The target is a cytochrome c domain-containing protein from Thioclava, possibly a single domain of it: MRRLDTHSGTALTGLVTALVLCASAAYPGSSDQQALFTSKQASSGHDVYKKHCADCHGSDLMGDAGPALAGKKFADSLDYSGMTGKQLYDFIAKHMPKDDPGELTDKQYLQTFAYLLCKNGFKPGDSAIDQKAIDAMDLQPLPDSSQPSCD

The starting binder is a 71-residue minibinder: MRVFKDPQDKFIALLIHEKLSDEYPDDSDEELAERFKEALKEQGFKFTDEEYDEAFEEMHEYMDDLKRRRR

Folding the sequences together gives this model.
Amino acid sequence: MRRLDTHSGTALTGLVTALVLCASAAYPGSSDQQALFTSKQASSGHDVYKKHCADCHGSDLMGDAGPALAGKKFADSLDYSGMTGKQLYDFIAKHMPKDDPGELTDKQYLQTFAYLLCKNGFKPGDSAIDQKAIDAMDLQPLPDSSQPSCD
Amino acid sequence: MRVFKDPQDKFIALLIHEKLSDEYPDDSDEELAERFKEALKEQGFKFTDEEYDEAFEEMHEYMDDLKRRRR
């Protein structure tokens, strides 16, 4: 009936630290950072999205005149086409906004892409998104649609 | 003629067209059209052969129009 709870407490301290370090190595083929963009980039991207994209894609990214840019429909669209992060970013930068393709600055395209990634479950961090990060990223599979702050 | 009614289906088709164009830069239009048709069939589209041809032309017209509007 009594457990040896007091005895197990003393042995865990050293092993837990070693295990945490091994897990942080992140070796399963991931060469990209967990965070591809900053919170500020995603927030600025939200402003760009509202001004230039939301009329067609919806304020919630669930689509309207244009396709959904989040959720299962969007995930399936990327999976069916086999898009990489680079290919998706290049498509957006070349073809969007539909009425005036290529009109945004490079900075605005990066900010918008950061917002798109955030709304699809990628978490922000301390590294700013840039072209090199996009070229090297693993876009698929998309993360679970957790709800990080993207504002 | 507009073959795609759902904007999500049109988006899928545009992405496939861009990806195949990048993967097979030496294809003729006829060769690319056949790859595009097979890719759409694989995704569950149920078009007639004529509709597949029109779908490919819709993508080309879309891309040409974008080129005319780019700065």
């Amino acid at each position: 009936m009594r457990r040896l709870d007091t005895h197990s407490g003393t042995a865990l301290t050293g092993l837990v630290t070693a295990l945490v370090l091994c897990a942080s190595a992140a070796y399963p083929g991931s060469s990209d950072q967990q965070a591809l963009f900053t919170s500020k980039q995603a927030s600025s991207g939200h402003d760009v999205y509202k001004k230039h994209c939301a009329d067609c894609h919806g304020s919630d990214l669930m689509g309207d005149a244009g396709p959904a840019l989040a959720g299962k429909k969007f995930a399936d669209s990327l999976d069916y086409s086999g898009m990489t992060g680079k290919q998706l970013y290049d498509f957006i930068a070349k073809h969007m906004p539909k009425d005036d393709p290529g009109e945004l600055t490079d900075k605005q395209y990066l900010q918008t892409f950061a917002y798109l990634l955030c709304k699809n479950g990628f978490k922000p961090g301390d590294s700013a998104i840039d072209q090199k990060a996009i070229d090297a990223m693993d876009l698929q599979p998309l993360p679970d649609s957790s709800q990080p702050s993207c504002d | 003629m507009r073959v795609f009614k759902d904007p999500q289906d049109k988006f899928i088709a545009l992405l496939i067209h861009e990806k195949l164009s990048d993967e097979y830069p030496d294809d003729s239009d006829e060769e690319l059209a056949e790859r595009f048709k097979e890719a759409l069939k694989e995704q569950g589209f149920k078009f007639t052969d004529e509709e597949y041809d029109e779908a490919f032309e819709e993508m080309h017209e879309y891309m040409d129009d974008l080129k005319r509007r780019r700065r």

The site combines a helical surface of the target, including S77, Y80, F91 and H95, with loops around P67 and K98. The binder lays its first helix across P67, S77 and F91, while its second touches Y80 and its third reaches H95 and P101. All structures and binding effects here are computed, not measured. Each round makes swaps in the binder and compares the result with the template, the best design so far.

## Round 1: positions 16 and 43

I16→Y and Q43→F replace side chains resting on the target's S81 and Y80, respectively. Predicted affinity falls sharply, and no reliable binding arrangement emerges. Two added rings may crowd this edge, though neither can be blamed individually.

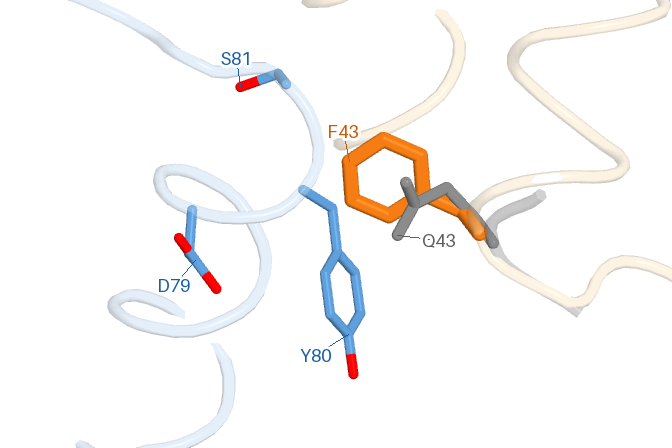
Q43→F near target D79, Y80 and S81, with the variant laid onto the earlier pose, the old side chain gray, the new orange and target residues blue. Throughout, dashed lines are the polar contacts of just the one model drawn; the description keeps to bonds found in a majority of the models.

## Round 2: position 8

Q8→N shortens a glutamine that lies against the target's P67, A68 and K73, hydrogen-bonding to S77 and the A68 backbone. Predicted affinity is essentially unchanged, and the template stays. The binder docks differently, however, with N8 grazing target M83 and Q87, so this says little about asparagine in the original niche.

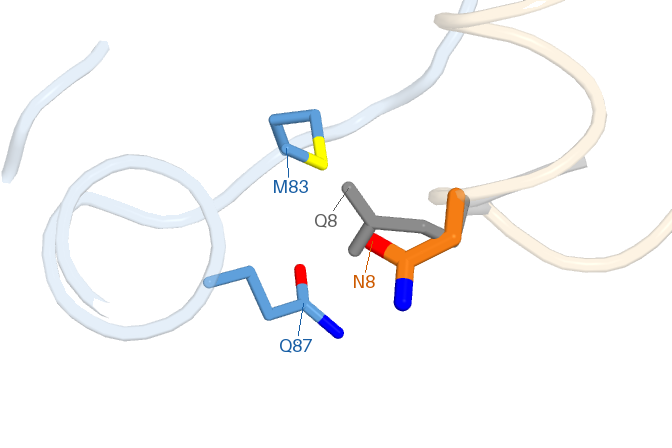
Q8→N near target M83 and Q87, with the old binder laid onto the new pose.

## Round 3: position 12

I12→T changes a first-helix residue packed against the target's S77 and Y80. Predicted affinity rises, and this becomes the template. Threonine keeps both contacts and adds a hydrogen bond to S77, plausibly a better partner for the serine hydroxyl than pure hydrocarbon. The binder's Q8 and K19 also gain hydrogen bonds, to the target's K73 backbone and Q87, respectively.

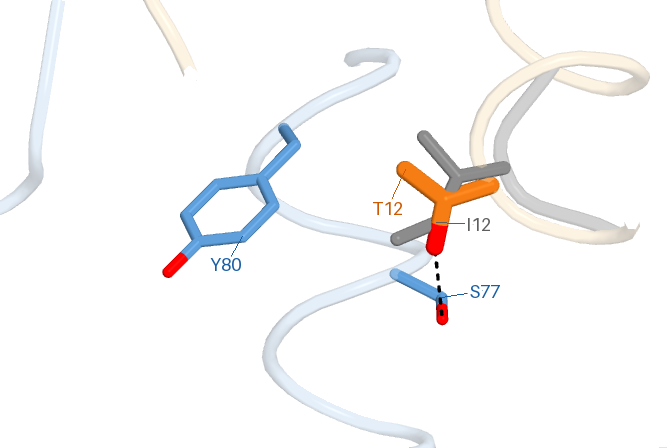
I12→T beside target S77 and Y80.

## Round 4: position 8

Q8→N is tried with T12 present, where the glutamine bonds to the target's S77 and both the A68 and K73 backbones. This time predicted affinity falls. N8 keeps the A68 bond, loses the K73 bond and engages S77 only through a backbone hydrogen bond. One methylene shorter, it probably cannot span all three partners.

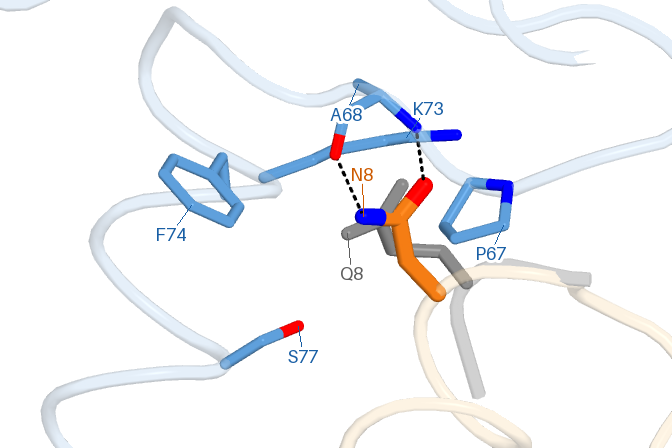
Q8→N among target P67, A68, K73, F74 and S77.

## Round 5: positions 43 and 63

Q43→I alters the second helix's contact with target Y80, and M63→L the third helix's contact with target H95. Predicted affinity rises substantially, and both swaps enter the template. The partners stay the same, but branched hydrocarbons may fit these rings better than long, flexible side chains. The binder's L15 also reaches target S77, and its R69 regains a bond to the target's K98 backbone. The credit cannot be divided between the swaps.

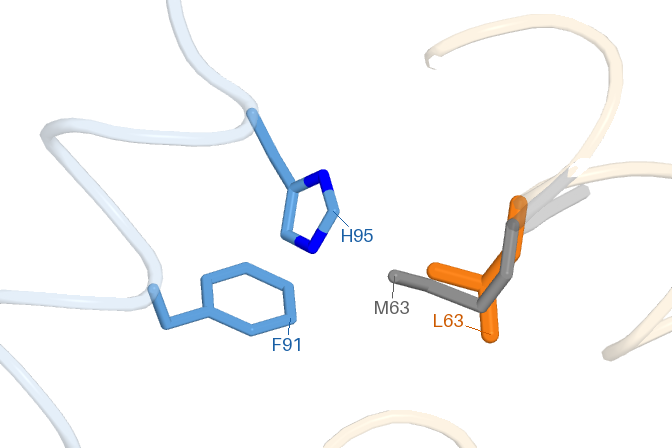
M63→L beside target F91 and H95.

## Round 6: positions 16 and 70

I16→V trims the residue on target S81. R70→M replaces a tail arginine that lies along the target's K94 and P101 and bonds to the K94 backbone. The pair lowers predicted affinity. V16 still meets S81, whereas M70 only brushes its partners and cannot donate that hydrogen bond. This makes position 70 the likelier cause, though it is not isolated here.

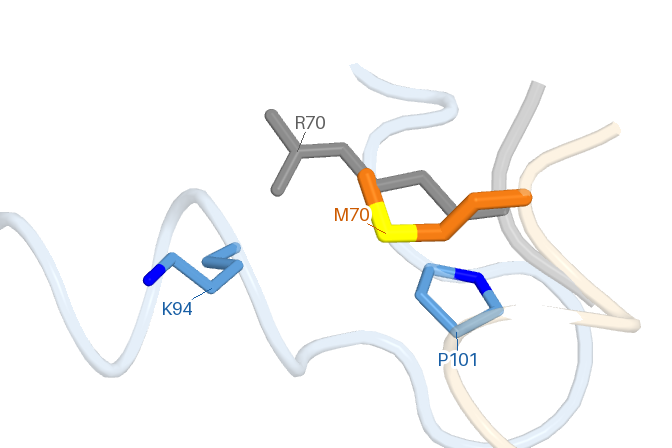
R70→M near target K94 and P101.

## Round 7: positions 8 and 18

Q8→N, in the hydrogen-bonding niche by target A68, K73 and S77, comes with E18→Y, at a first-helix glutamate resting on target F91. There is a steep fall in predicted affinity. N8 keeps only its A68 hydrogen bond, Y18 touches Q87 as well as F91, and the binder's Y62 and R69 let go of target K98. Either swap could contribute.

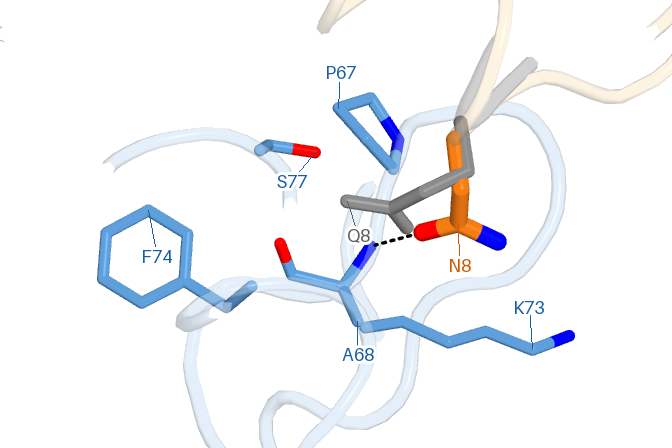
Q8→N beside target P67, A68, K73, F74 and S77.

## Round 8: position 8

Q8→N alone now replaces the glutamine linking target A68, K73 and S77. Predicted affinity again falls heavily. The K73 and S77 bonds disappear, and the binder's P7 leaves target A65. The amide chemistry is unchanged, so reach appears to be what is missing.

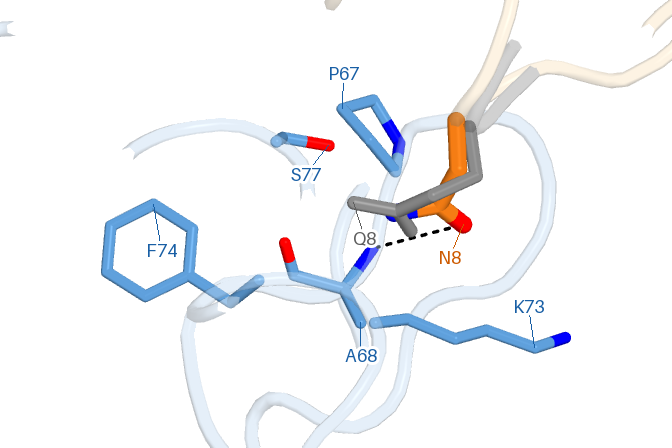
Q8→N with target P67, A68, K73, F74 and S77.

## Round 9: position 18

E18→Y alone puts a ring where glutamate meets the target's F91. Predicted affinity falls. Tyrosine adds contact with Q87, but the binder's P7 loses target A65 and G66, and its R69 loses the bond to target K98. The bulkier side chain may shift the binder enough to loosen distant contacts.

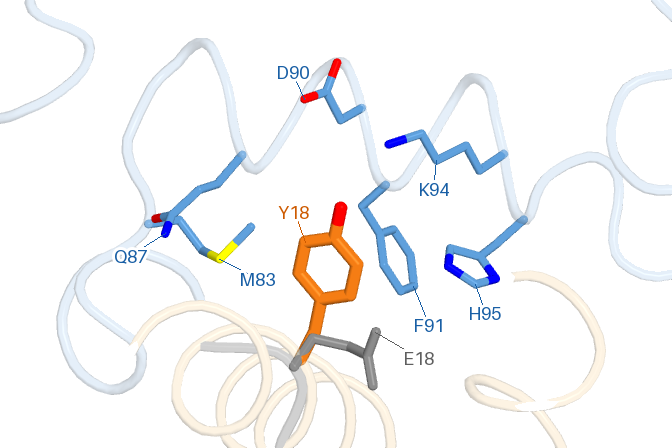
E18→Y near target Q87, D90, F91, K94 and H95.

## Round 10: position 42

E42→R reverses a charge on the second helix, at a residue with no lasting target contact. Predicted affinity drops steeply. R42 finds no steady partner either, and the binder docks differently. Local contacts do not explain this.

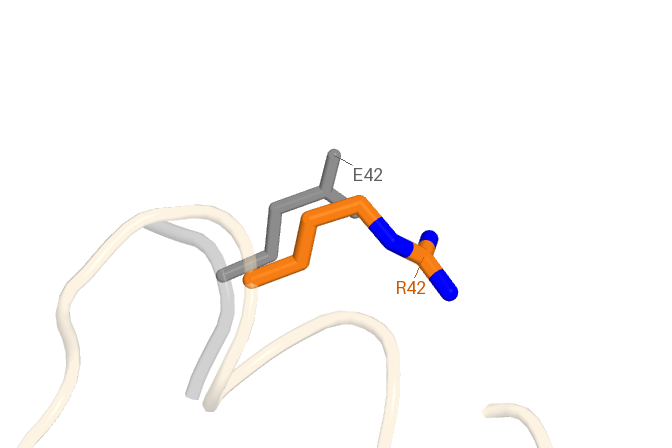
E42→R, with the old binder laid onto the new pose and no target residue close enough to draw.

## Round 11: positions 18 and 64

E18→Y, over target F91, is paired with D64→E, at a third-helix binder residue that stays clear of the target. The result is a large fall in predicted affinity. E64 remains unengaged, while Y18 touches target D90, F91 and H95 and hydrogen-bonds to K94. Meanwhile the binder's P7 and Q8 lose packing on the target's A65–A68 loop, suggesting that the local gains cost grip elsewhere.

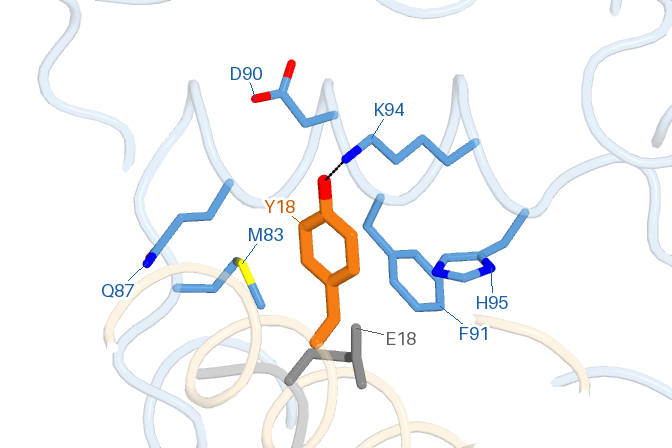
E18→Y among target D90, F91, K94 and H95.

## Round 12: positions 1 and 18

M1→E changes the binder's first residue, which has no steady target contact, while E18→Y changes the one on target F91. Predicted affinity falls a long way. E1 stays free and Y18 spreads across target Q87, D90, F91 and H95. The binder's P7 again leaves its loop, and Q8 loses its bond to target K73. Tyrosine may be unseating the helix, but the terminal charge could matter too.

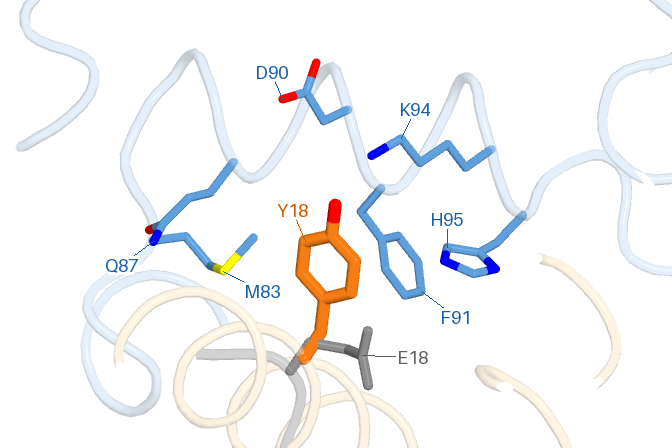
E18→Y against target Q87, D90, F91 and H95.

## Round 13: position 18

E18→L offers the target's F91 a hydrocarbon in place of glutamate. Predicted affinity falls markedly. Leucine touches F91, but the binder's L15 loses that ring and R70 releases target K94. Since both leucine and tyrosine fare worse, the charge itself may help, perhaps through longer-range attraction to K94.

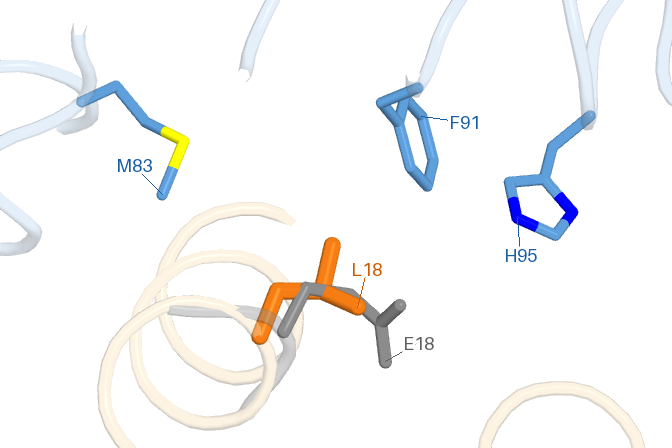
E18→L near target M83, F91 and H95.

## Round 14: position 70

R70→A truncates the arginine that touches target K94 and P101. Down goes predicted affinity. Alanine retains P101 but loses both packing and hydrogen bonding with K94, which points to the value of a long hydrogen-bond donor here.

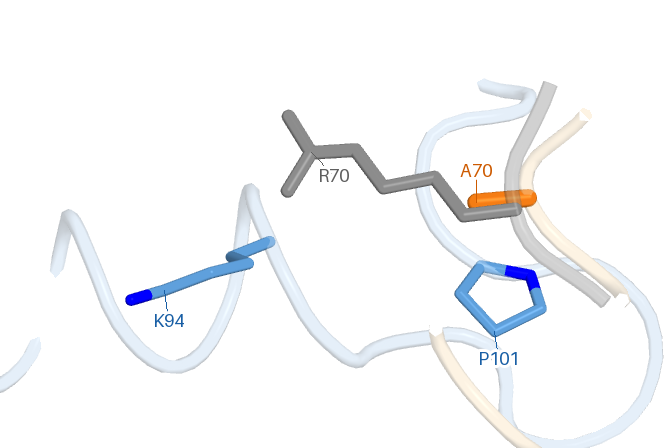
R70→A beside target K94 and P101.

## Round 15: position 70

R70→D puts an acid in place of the arginine bonded to the target's K94 backbone. Predicted affinity falls sharply. D70 makes no lasting contact, and the binder's K10 ends up near the like-charged target K98. A short carboxylate cannot donate to a backbone carbonyl, which probably explains part of the loss.

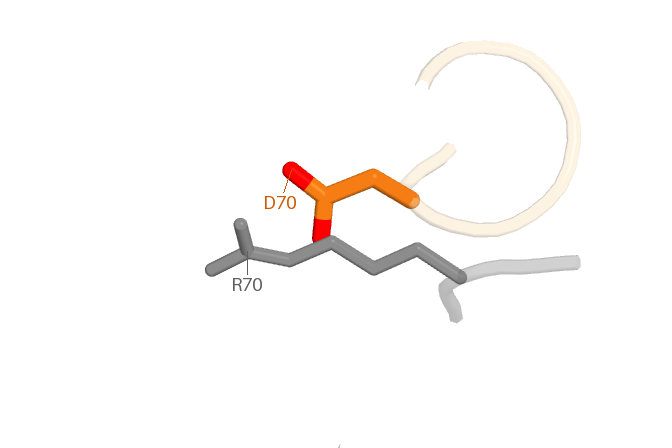
R70→D, with the old binder laid onto the new pose and no target residue near enough to show.

## Round 16: positions 43 and 70

I43→A and R70→A cut back the side chains on target Y80 and on target K94 and P101, respectively. The fall in predicted affinity is large. A43 still touches Y80, while A70 merely skims P101. The loss exceeds that from R70→A alone, suggesting that isoleucine's bulk against the ring matters.

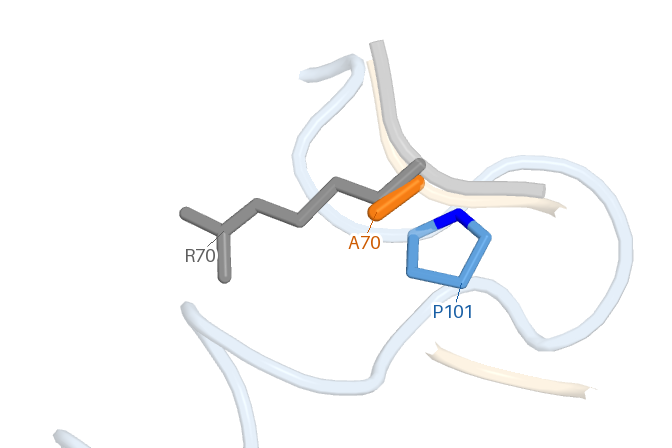
R70→A near target P101, with the old binder laid onto the new pose.

## Round 17: position 8

Q8→E keeps the length but changes the amide that bonds to target A68, K73 and S77 into a carboxylate. Predicted affinity plunges. The binder docks differently, with E8 against target F91 and bonded to H95. Glutamate probably cannot stand in because backbone carbonyls need a hydrogen-bond donor.

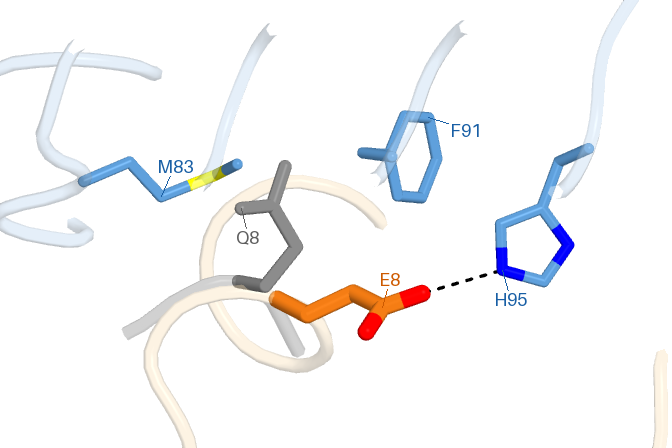
Q8→E near target M83, F91 and H95, with the old binder laid onto the new pose.

## Round 18: positions 8 and 12

Q8→N and T12→I replace the two residues hydrogen-bonded to target S77, one also holding A68 and K73, the other touching Y80. Predicted affinity falls far below the template's. N8 rests on P67 and K73, and I12 on S77 and Y80, but neither makes a hydrogen bond. Losing that polar network is the likely cause.

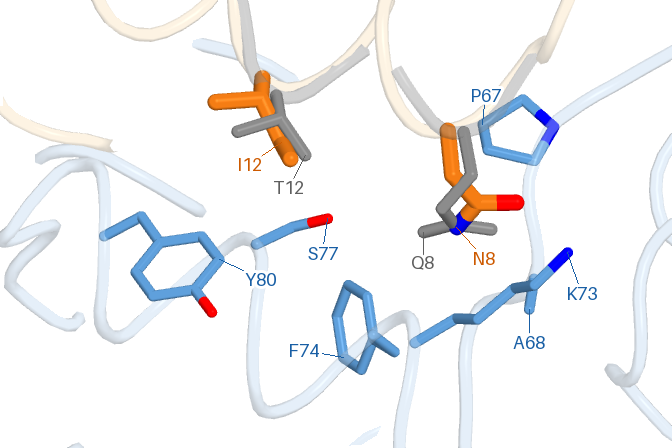
Q8→N and T12→I among target P67, A68, K73, S77 and Y80.

## Round 19: position 11

F11→W enlarges the first-helix ring seated against the target's P67, F74 and S77. Predicted affinity drops greatly. Tryptophan additionally reaches target L88 and F91, but the binder's L15, E18 and K19 each lose an interaction. The larger ring may wedge the rest of the helix away.

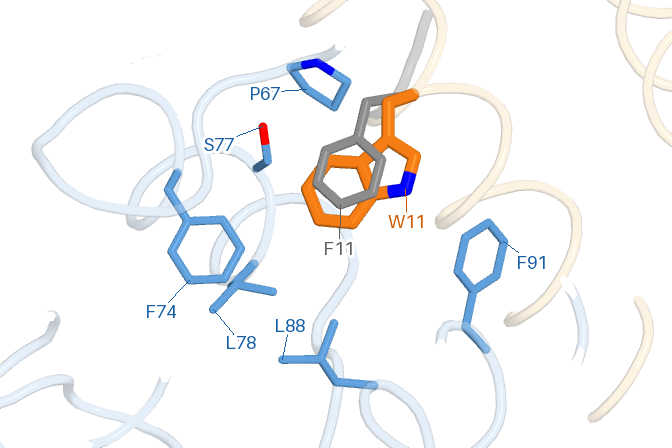
F11→W among target P67, F74, S77, L88 and F91.

## The final design

The best design is the round 5 template, carrying I12→T, Q43→I and M63→L: MRVFKDPQDKFTALLIHEKLSDEYPDDSDEELAERFKEALKEIGFKFTDEEYDEAFEEMHEYLDDLKRRRR

Its interface is modelled with confidence, and its predicted affinity is far above the start's.

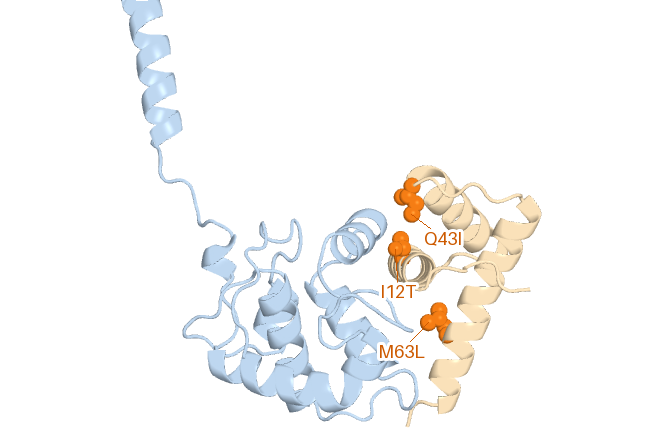
The final complex, with the target pale blue, the binder pale orange and the changed side chains as orange spheres.

## What this target wants

The predictions favor a first helix anchored by precise hydrogen bonds. Binder position 8 wants glutamine, with the reach and amide to engage target A68, K73 and S77, and position 12 wants threonine for a further bond to S77. Phenylalanine suits position 11 against target P67 and F74, while glutamate is preferred at 18. The binder's L14 and L15, never varied, cover target F91.

On the flanks, the predictions favor isoleucine at 43 and leucine at 63, introduced together, against target Y80 and H95. Arginine at 70 holds the target's K94 backbone, and the binder's R69 forms a salt bridge with target D99.

They disfavor shortening or acidifying positions 8 and 70, putting tryptophan at 11, putting tyrosine or leucine at 18, and reversing the charge at 42. Extra contacts from one larger side chain repeatedly come with losses elsewhere, so the whole interface is the better guide.